The target is a HEPN domain-containing protein from Planctomycetota.

Target sequence: MSLSDVQRRHIVEVRLANAEQMLVDASNMLDGGSLRSAANRCYYAVFYAASALAMRDNRTFHKHSGVISYFDAAYVKTGRLSKELGGIIRRAFDQRCETDYDDLVELRRDEVSETLQQARRFVAEVKSLLQTT

Starting minibinder sequence: MSSSSASAEERKEFRKLLKQLIDALHMELEIQRELQQDPDNTSPESLRQSINHIKFLIRLIIALIKEFQ

A model of the two together, with the target as the first chain:
Amino acid sequence: MSLSDVQRRHIVEVRLANAEQMLVDASNMLDGGSLRSAANRCYYAVFYAASALAMRDNRTFHKHSGVISYFDAAYVKTGRLSKELGGIIRRAFDQRCETDYDDLVELRRDEVSETLQQARRFVAEVKSLLQTT
Amino acid sequence: MSSSSASAEERKEFRKLLKQLIDALHMELEIQRELQQDPDNTSPESLRQSINHIKFLIRLIIALIKEFQ
Repeated sequence: MSLSDVQRRHIVEVRLANAEQMLVDASNMLDGGSLRSAANRCYYAVFYAASALAMRDNRTFHKHSGVISYFDAAYVKTGRLSKELGGIIRRAFDQRCETDYDDLVELRRDEVSETLQQARRFVAEVKSLLQTT
Repeated sequence: MSSSSASAEERKEFRKLLKQLIDALHMELEIQRELQQDPDNTSPESLRQSINHIKFLIRLIIALIKEFQ
């Protein structure tokens, strides 16, 4: 007994839609000067996109790190996606962990803007892969 | 639609699929909890999408349990 192809595709589509909405939220927060919140939404955009790939492959994980490790092993190390995307998700995860523990971490607007651009690239490349495979 | 006389293999597959759906639901609930702690709050669009996803996962879990009985 397994998820039907329709059910799996629906979860994949919802996770991609969530990723896109997180990019919209990140952009709005960046425009409003809420830099930590904007960076946080960039992480969830990237995370939702990676978790959509995991669900397409019928994989689920209890922890965020499981999704990230799976993405690296299944897509980056195999060459199915570029090493730059591996760097993007790893940096986003590390940054989330740092900001969760250190209220004194200061983010600059230009750094968050670059993070958002990288998150947009990540989501776009994952969407393209899901559409062609 | 599954038979009440499910085999040992069918029970094993049921437990595996149920765990997968519970993991997915747990992850979504954890993300929602983290977003709600943010002082800027989640946008209405993000909240609606998250609630709909959670509801869909719950409906799948309920349907799975009913089908297996």

All structures and binding effects described here are predictions, and none has been measured experimentally.

Trial 1. The binder mutation p.Glu34His is expected to weaken the complex. Glu34, in the binder's first helix, forms a hydrogen bond with target Tyr44 and a salt bridge with target Arg96, whereas histidine only rests against Tyr44. Binder Glu30 takes over the salt bridge, apparently without making up for the lost carboxylate. The starting design remains the template for further mutations.

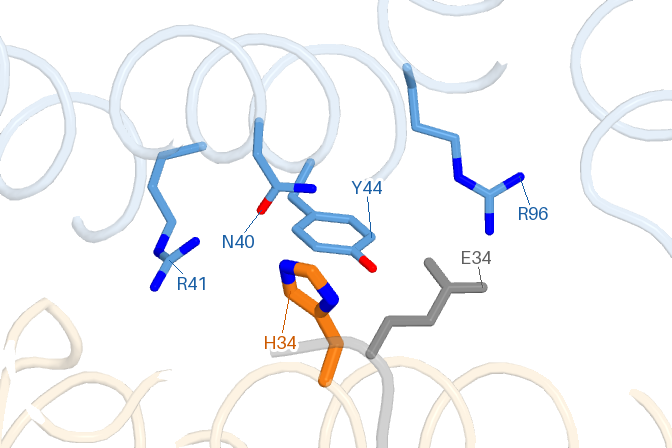
The p.Glu34His site with target Tyr44 and Arg96, showing the old side chain in gray, the new one in orange and target residues in blue. Dashes in these pictures mark polar contacts in a single prediction; the text follows the consensus of the predictions, so the two can differ.

Trial 2. Compared with the template, p.Ser46Lys is predicted to reduce affinity sharply. Ser46, in the binder's second helix, hydrogen-bonds to target Asp25. Lysine could in principle pair with that acid, but the variant cannot be placed reliably, perhaps because a long side chain does not fit here.

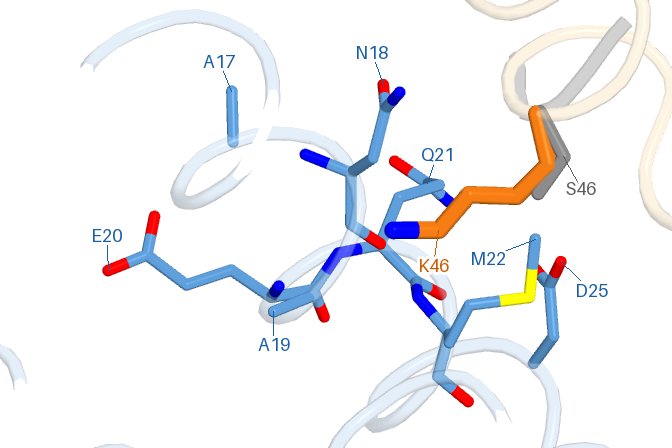
The p.Ser46Lys variant laid onto the template's pose, near target Gln21, Met22 and Asp25.

Trial 3. For p.Phe56Tyr, the model expects binding to rise. Both rings lie against target His10 and Ile11 from the second helix, and binder Met27 gains a contact with target Phe61. The added hydroxyl makes no evident hydrogen bond, so the local contacts do not explain the gain. This variant becomes the template.

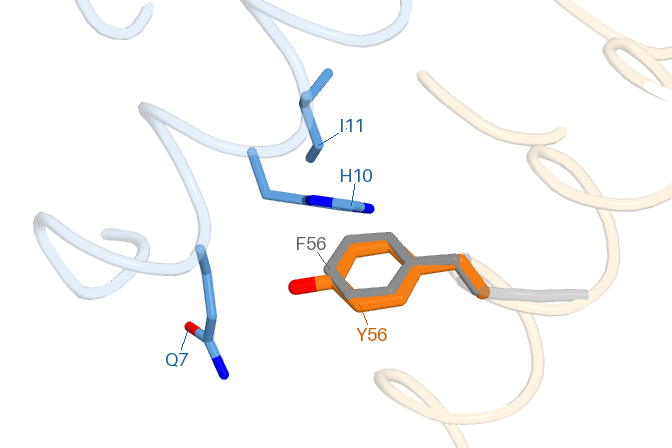
The p.Phe56Tyr site with target Gln7, His10 and Ile11.

Trial 4. Note that p.Leu17Tyr + p.Met27Gly + p.Tyr56Arg is expected to weaken the complex greatly. No dependable pose emerges. Glycine removes a side chain nestled among target Phe47 and Phe61 to His64, tyrosine adds bulk beside target Ser2 and Leu3, and arginine brings charge near target Ile11. Any of these could contribute.

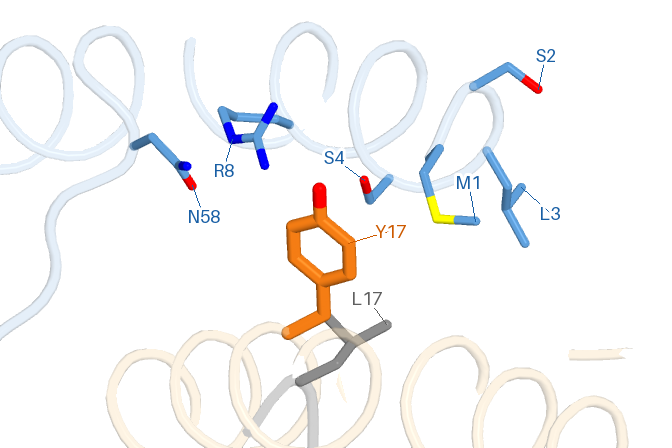
The p.Leu17Tyr site with target Met1, Ser2 and Leu3.

Trial 5. Relative to the template, p.Met27Glu is predicted to reduce affinity substantially. Glutamate gains a salt bridge with target Arg15 and a hydrogen bond to the backbone of target Phe61, but gives up methionine's broad packing. Binder Asp40 also loses its hydrogen bonds. The new polar bonds probably cannot repay the lost packing and the cost of stripping water from a charge.

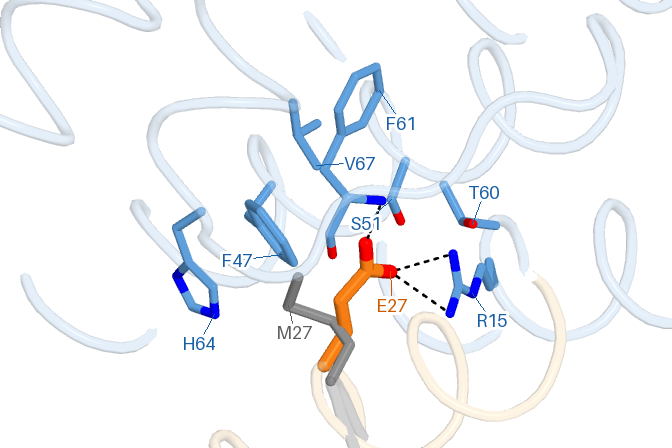
The p.Met27Glu site with target Arg15, Phe47 and Phe61.

Trial 6. For p.Leu35His, the model expects binding to hold. Histidine keeps this first-helix position against target Arg41 and Tyr44, reaches Met22 and hydrogen-bonds to Asn40. Losses elsewhere, including the bond from binder Asp40 to target Ser37, may offset these additions. The template keeps leucine.

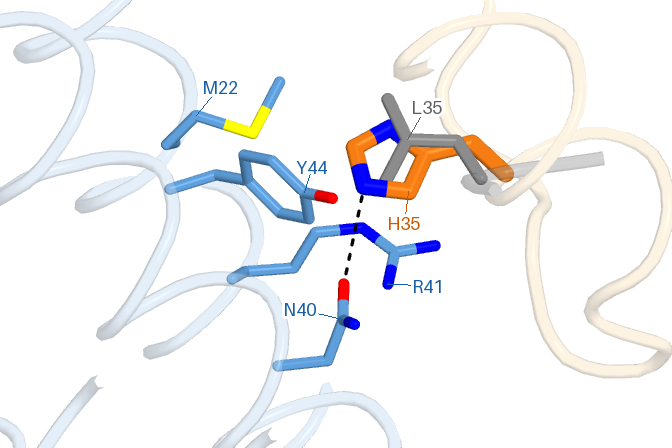
The p.Leu35His site with target Met22, Asn40, Arg41 and Tyr44.

Trial 7. The mutation p.Gln49Val is expected to leave the complex about as stable as before. Glutamine, in the second helix, lies against target Gln21, while valine only grazes target Asn18. That glutamine contact seems to contribute little, although the template retains it.

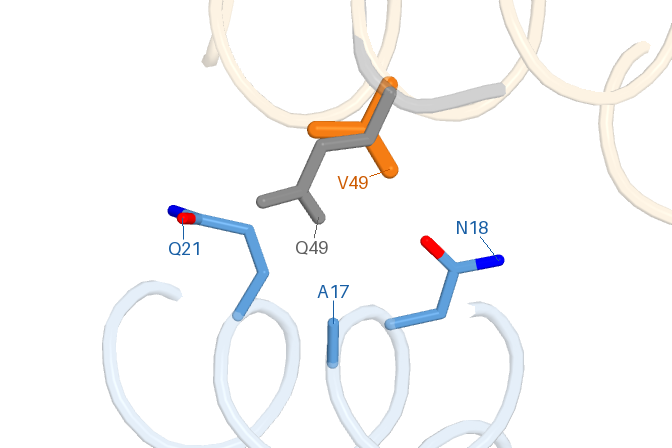
The p.Gln49Val site with target Ala17, Asn18 and Gln21.

Trial 8. Compared with the template, p.Gln49Asp is predicted to reduce affinity. Aspartate scarcely reaches target Asn18 and Gln21, and hydrogen bonds to target Ser34 and Ser37 pass from binder Asp40 to binder Asn41. Since valine also makes little contact yet is tolerated, the cost may lie in aspartate's charge or its low preference for helices.

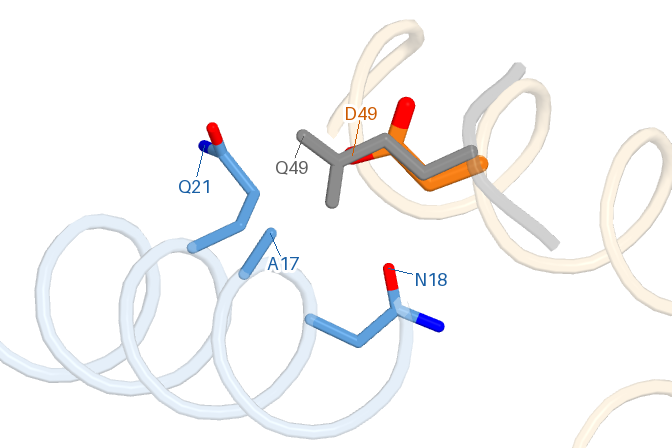
The p.Gln49Asp site with target Ala17, Asn18 and Gln21.

Trial 9. For p.Glu13Gln + p.Ala24Ile + p.Glu34Asp, the model expects binding to rise. All three sit in the first helix. Where alanine only brushes target Arg15, isoleucine settles against target Met55 and Thr60. Aspartate preserves the bonds to target Tyr44 and Arg96, glutamine loosens contact with target Met1, and binder Gln20 gains a hydrogen bond to target Asn58. Better filling by isoleucine is a plausible reason, but no mutation is tested alone. All three enter the template.

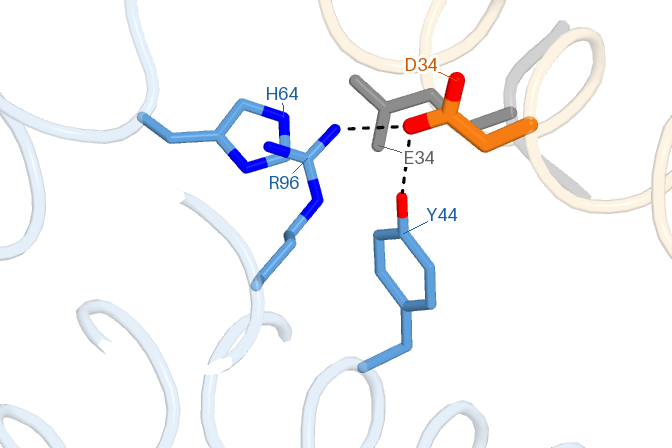
The p.Glu34Asp site with target Tyr44, His64 and Arg96.

Trial 10. Note that p.Lys16Arg + p.Ile24Val + p.Met27Tyr is expected to weaken the complex. Arginine hardly reaches target Asn58, and the shorter valine only skims target Met55 and Thr60. Tyrosine keeps target Phe47 but trades Lys63 and His64 for Val67 and a bond to the Phe61 backbone. Altered packing at binder position 24, 27 or both may be responsible.

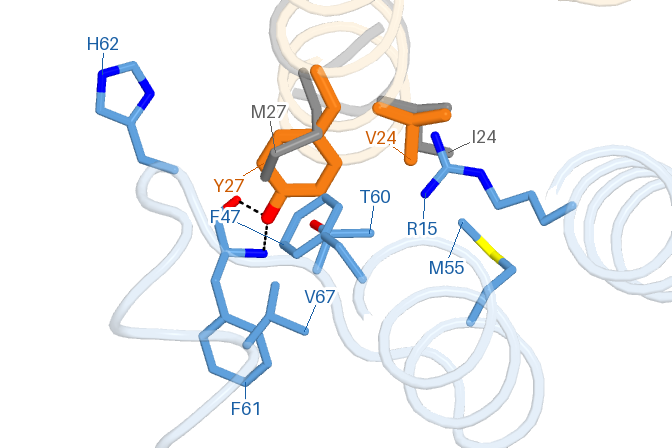
The p.Met27Tyr and p.Ile24Val sites with target Phe47, Met55, Thr60 and Val67.

Trial 11. Against the template, p.Lys16Met + p.Leu17Tyr + p.Asn41Gln is predicted to reduce affinity sharply. Each finds new partners on the target: methionine meets Met1 and Leu3, tyrosine meets Gln7, His10 and Ile11, and glutamine, in the binder's loop, meets Ser34. However, the pose shifts, separating binder Gln20 from target Asn58 and Thr60, and binder Asp23 from target Phe61. The new contacts seem a poor exchange for the old arrangement.

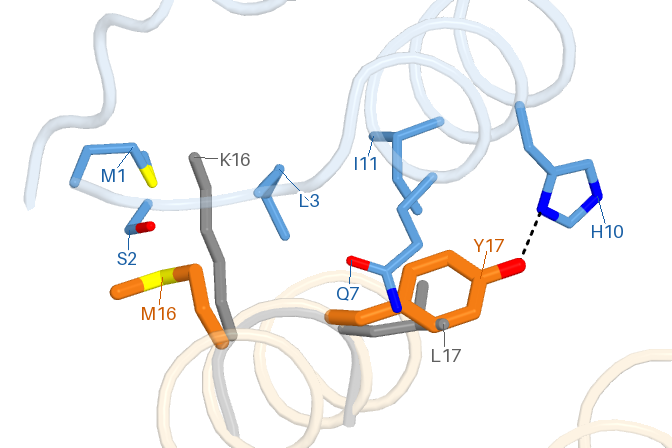
The p.Leu17Tyr and p.Lys16Met sites, with the old binder laid onto the new pose, near target Met1, Leu3, His10 and Ile11.

Trial 12. For p.Glu28Ile + p.Leu35Ile + p.Glu45Asp, the model expects binding to fall steeply, and the binder's placement becomes uncertain. Isoleucine cannot reproduce the hydrogen bond from binder Glu28 to target Tyr48. The other mutations reshape side chains that meet target Arg41, Tyr44 and Gln21, so the cause cannot be narrowed to one.

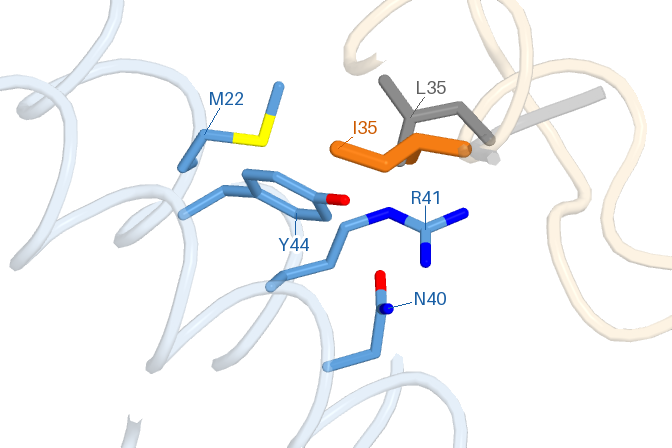
The p.Leu35Ile site, with the variant laid onto the template's pose, near target Arg41 and Tyr44.

Trial 13. The mutation p.Asp23Glu is expected to leave the strength of the complex essentially unchanged. Aspartate, in the first helix, lies against target Phe61 and His62. The longer glutamate hydrogen-bonds to target Thr60 and His62, but binder His26 loses its contact with His62, which may even out the trade. The template stays.

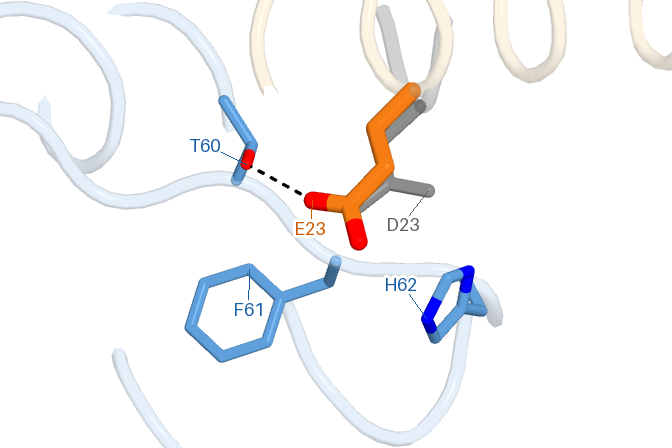
The p.Asp23Glu site with target Thr60, Phe61 and His62.

Trial 14. Compared with the template, p.Leu17Ile + p.Gln20Ser + p.Asp40Tyr is predicted to reduce affinity. Isoleucine exchanges target Leu3 for Met1, and serine bonds to target Thr60 instead of Asn58. In the binder's loop, tyrosine forfeits aspartate's bonds to target Ser34 and Ser37 and finds no lasting partner. These effects cannot be separated.

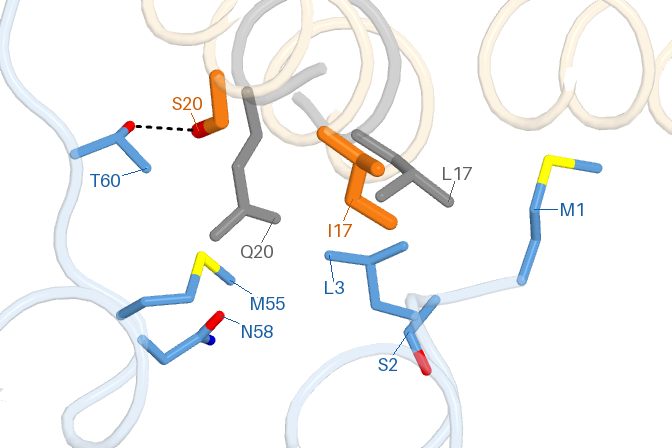
The p.Leu17Ile and p.Gln20Ser sites with target Met1, Leu3, Asn58 and Thr60.

Trial 15. For p.Met27Glu, now on the template from trial 9, the model expects binding to fall. Glutamate again pairs with target Arg15 and this time stays against Phe47, but it loses Lys63 and His64. The penalty is milder than before, yet again suggests that a salt bridge cannot replace methionine's packing.

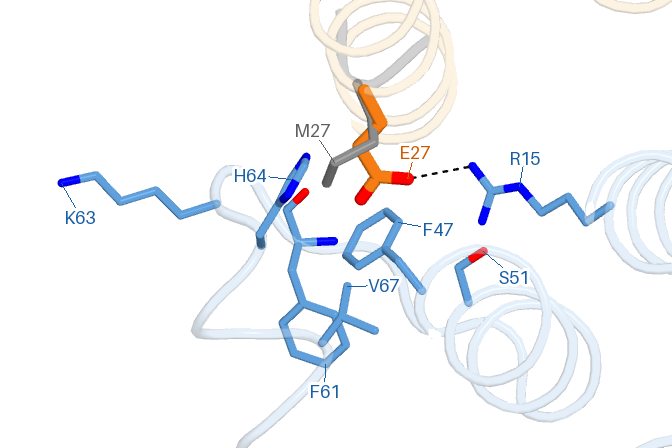
The p.Met27Glu site with target Arg15, Phe47, Lys63 and His64.

Trial 16. Note that p.Glu67Asp is expected to leave the complex much as it is. Glutamate, near the end of the second helix, has no consistent partner, and aspartate only grazes target Met1. A conservative change at the periphery plausibly matters little, and it is not kept.

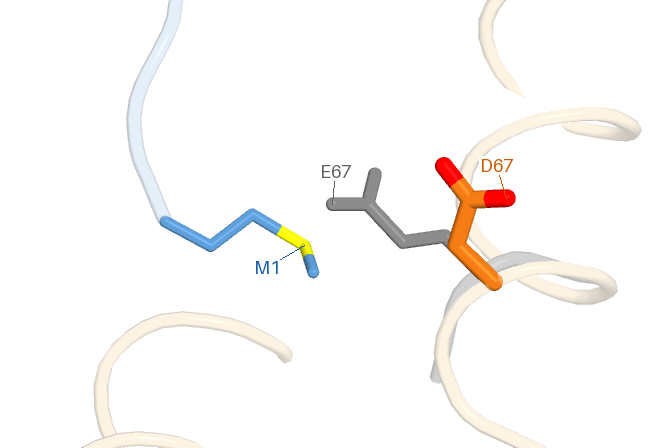
The p.Glu67Asp site with target Met1.

Trial 17. Relative to the template, p.His53Phe is predicted to enhance affinity. Both rings rest on target Ile11 and Val14 from the second helix, and nonpolar phenylalanine probably suits these aliphatic side chains better than polar histidine does. Although binder Asp40 loses its bond to target Ser37, the variant becomes the template.

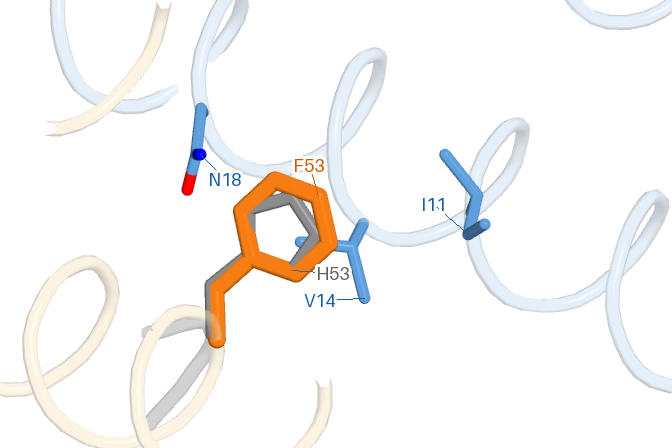
The p.His53Phe site with target Ile11, Val14 and Asn18.

Trial 18. For p.Asp23Glu on this new template, the model expects binding to hold. The side chain stays against target Phe61 and moves its hydrogen bond from target His62 to Thr60, while binder His26 again loses its packing against His62. This looks like another even exchange, and aspartate stays.

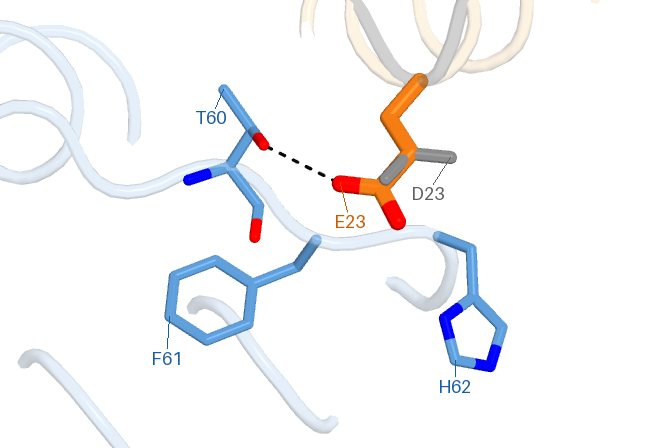
The p.Asp23Glu site beside target Thr60, Phe61 and His62.

The best design overall carries p.Glu13Gln + p.Ala24Ile + p.Glu34Asp + p.His53Phe + p.Phe56Tyr. It is predicted to bind far better than the starting design, with a confidently modelled interface.

Final sequence: MSSSSASAEERKQFRKLLKQLIDILHMELEIQRDLQQDPDNTSPESLRQSINFIKYLIRLIIALIKEFQ

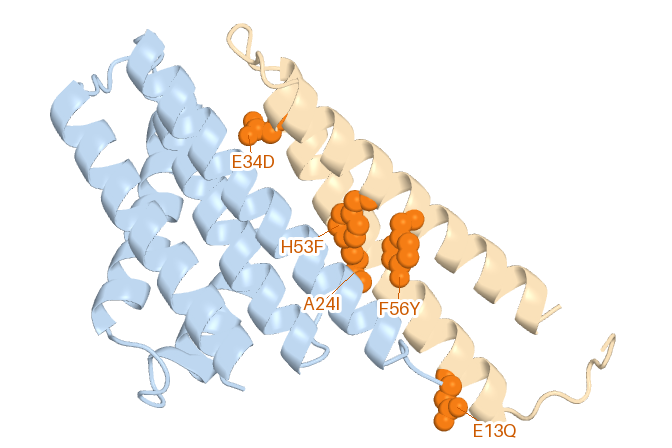
The final complex, with the target in pale blue, the binder in pale orange and side chains that differ from the start as orange spheres.

The predictions favor a binder whose first helix presents a nonpolar face: Met27 and Ile31 around target Phe47, and Leu17 at the target's N-terminus. Ile24 against target Thr60 fits this pattern, though it is only tested alongside other mutations. Polar binder residues flank that face, with Gln20, Asp23 and His26 along the target's Asn58 to His62 loop, Glu28 at target Tyr48, and an acid at position 34 by target Tyr44. In the binder's loop, Asp38 pairs with target Arg41 and Asp40 bonds to target Ser34. On the second helix, the predictions favor Phe53 over target Ile11 and Val14, and Tyr56 beside target His10.

The binder is predicted to tolerate Glu23, His35, Val49 and Asp67 individually, without gain. The substitutions to avoid are glutamate at position 27, histidine at 34, lysine at 46 and aspartate at 49. More generally, the predictions give little reward for a new hydrogen bond or salt bridge when it comes at the expense of broad packing or the established pose.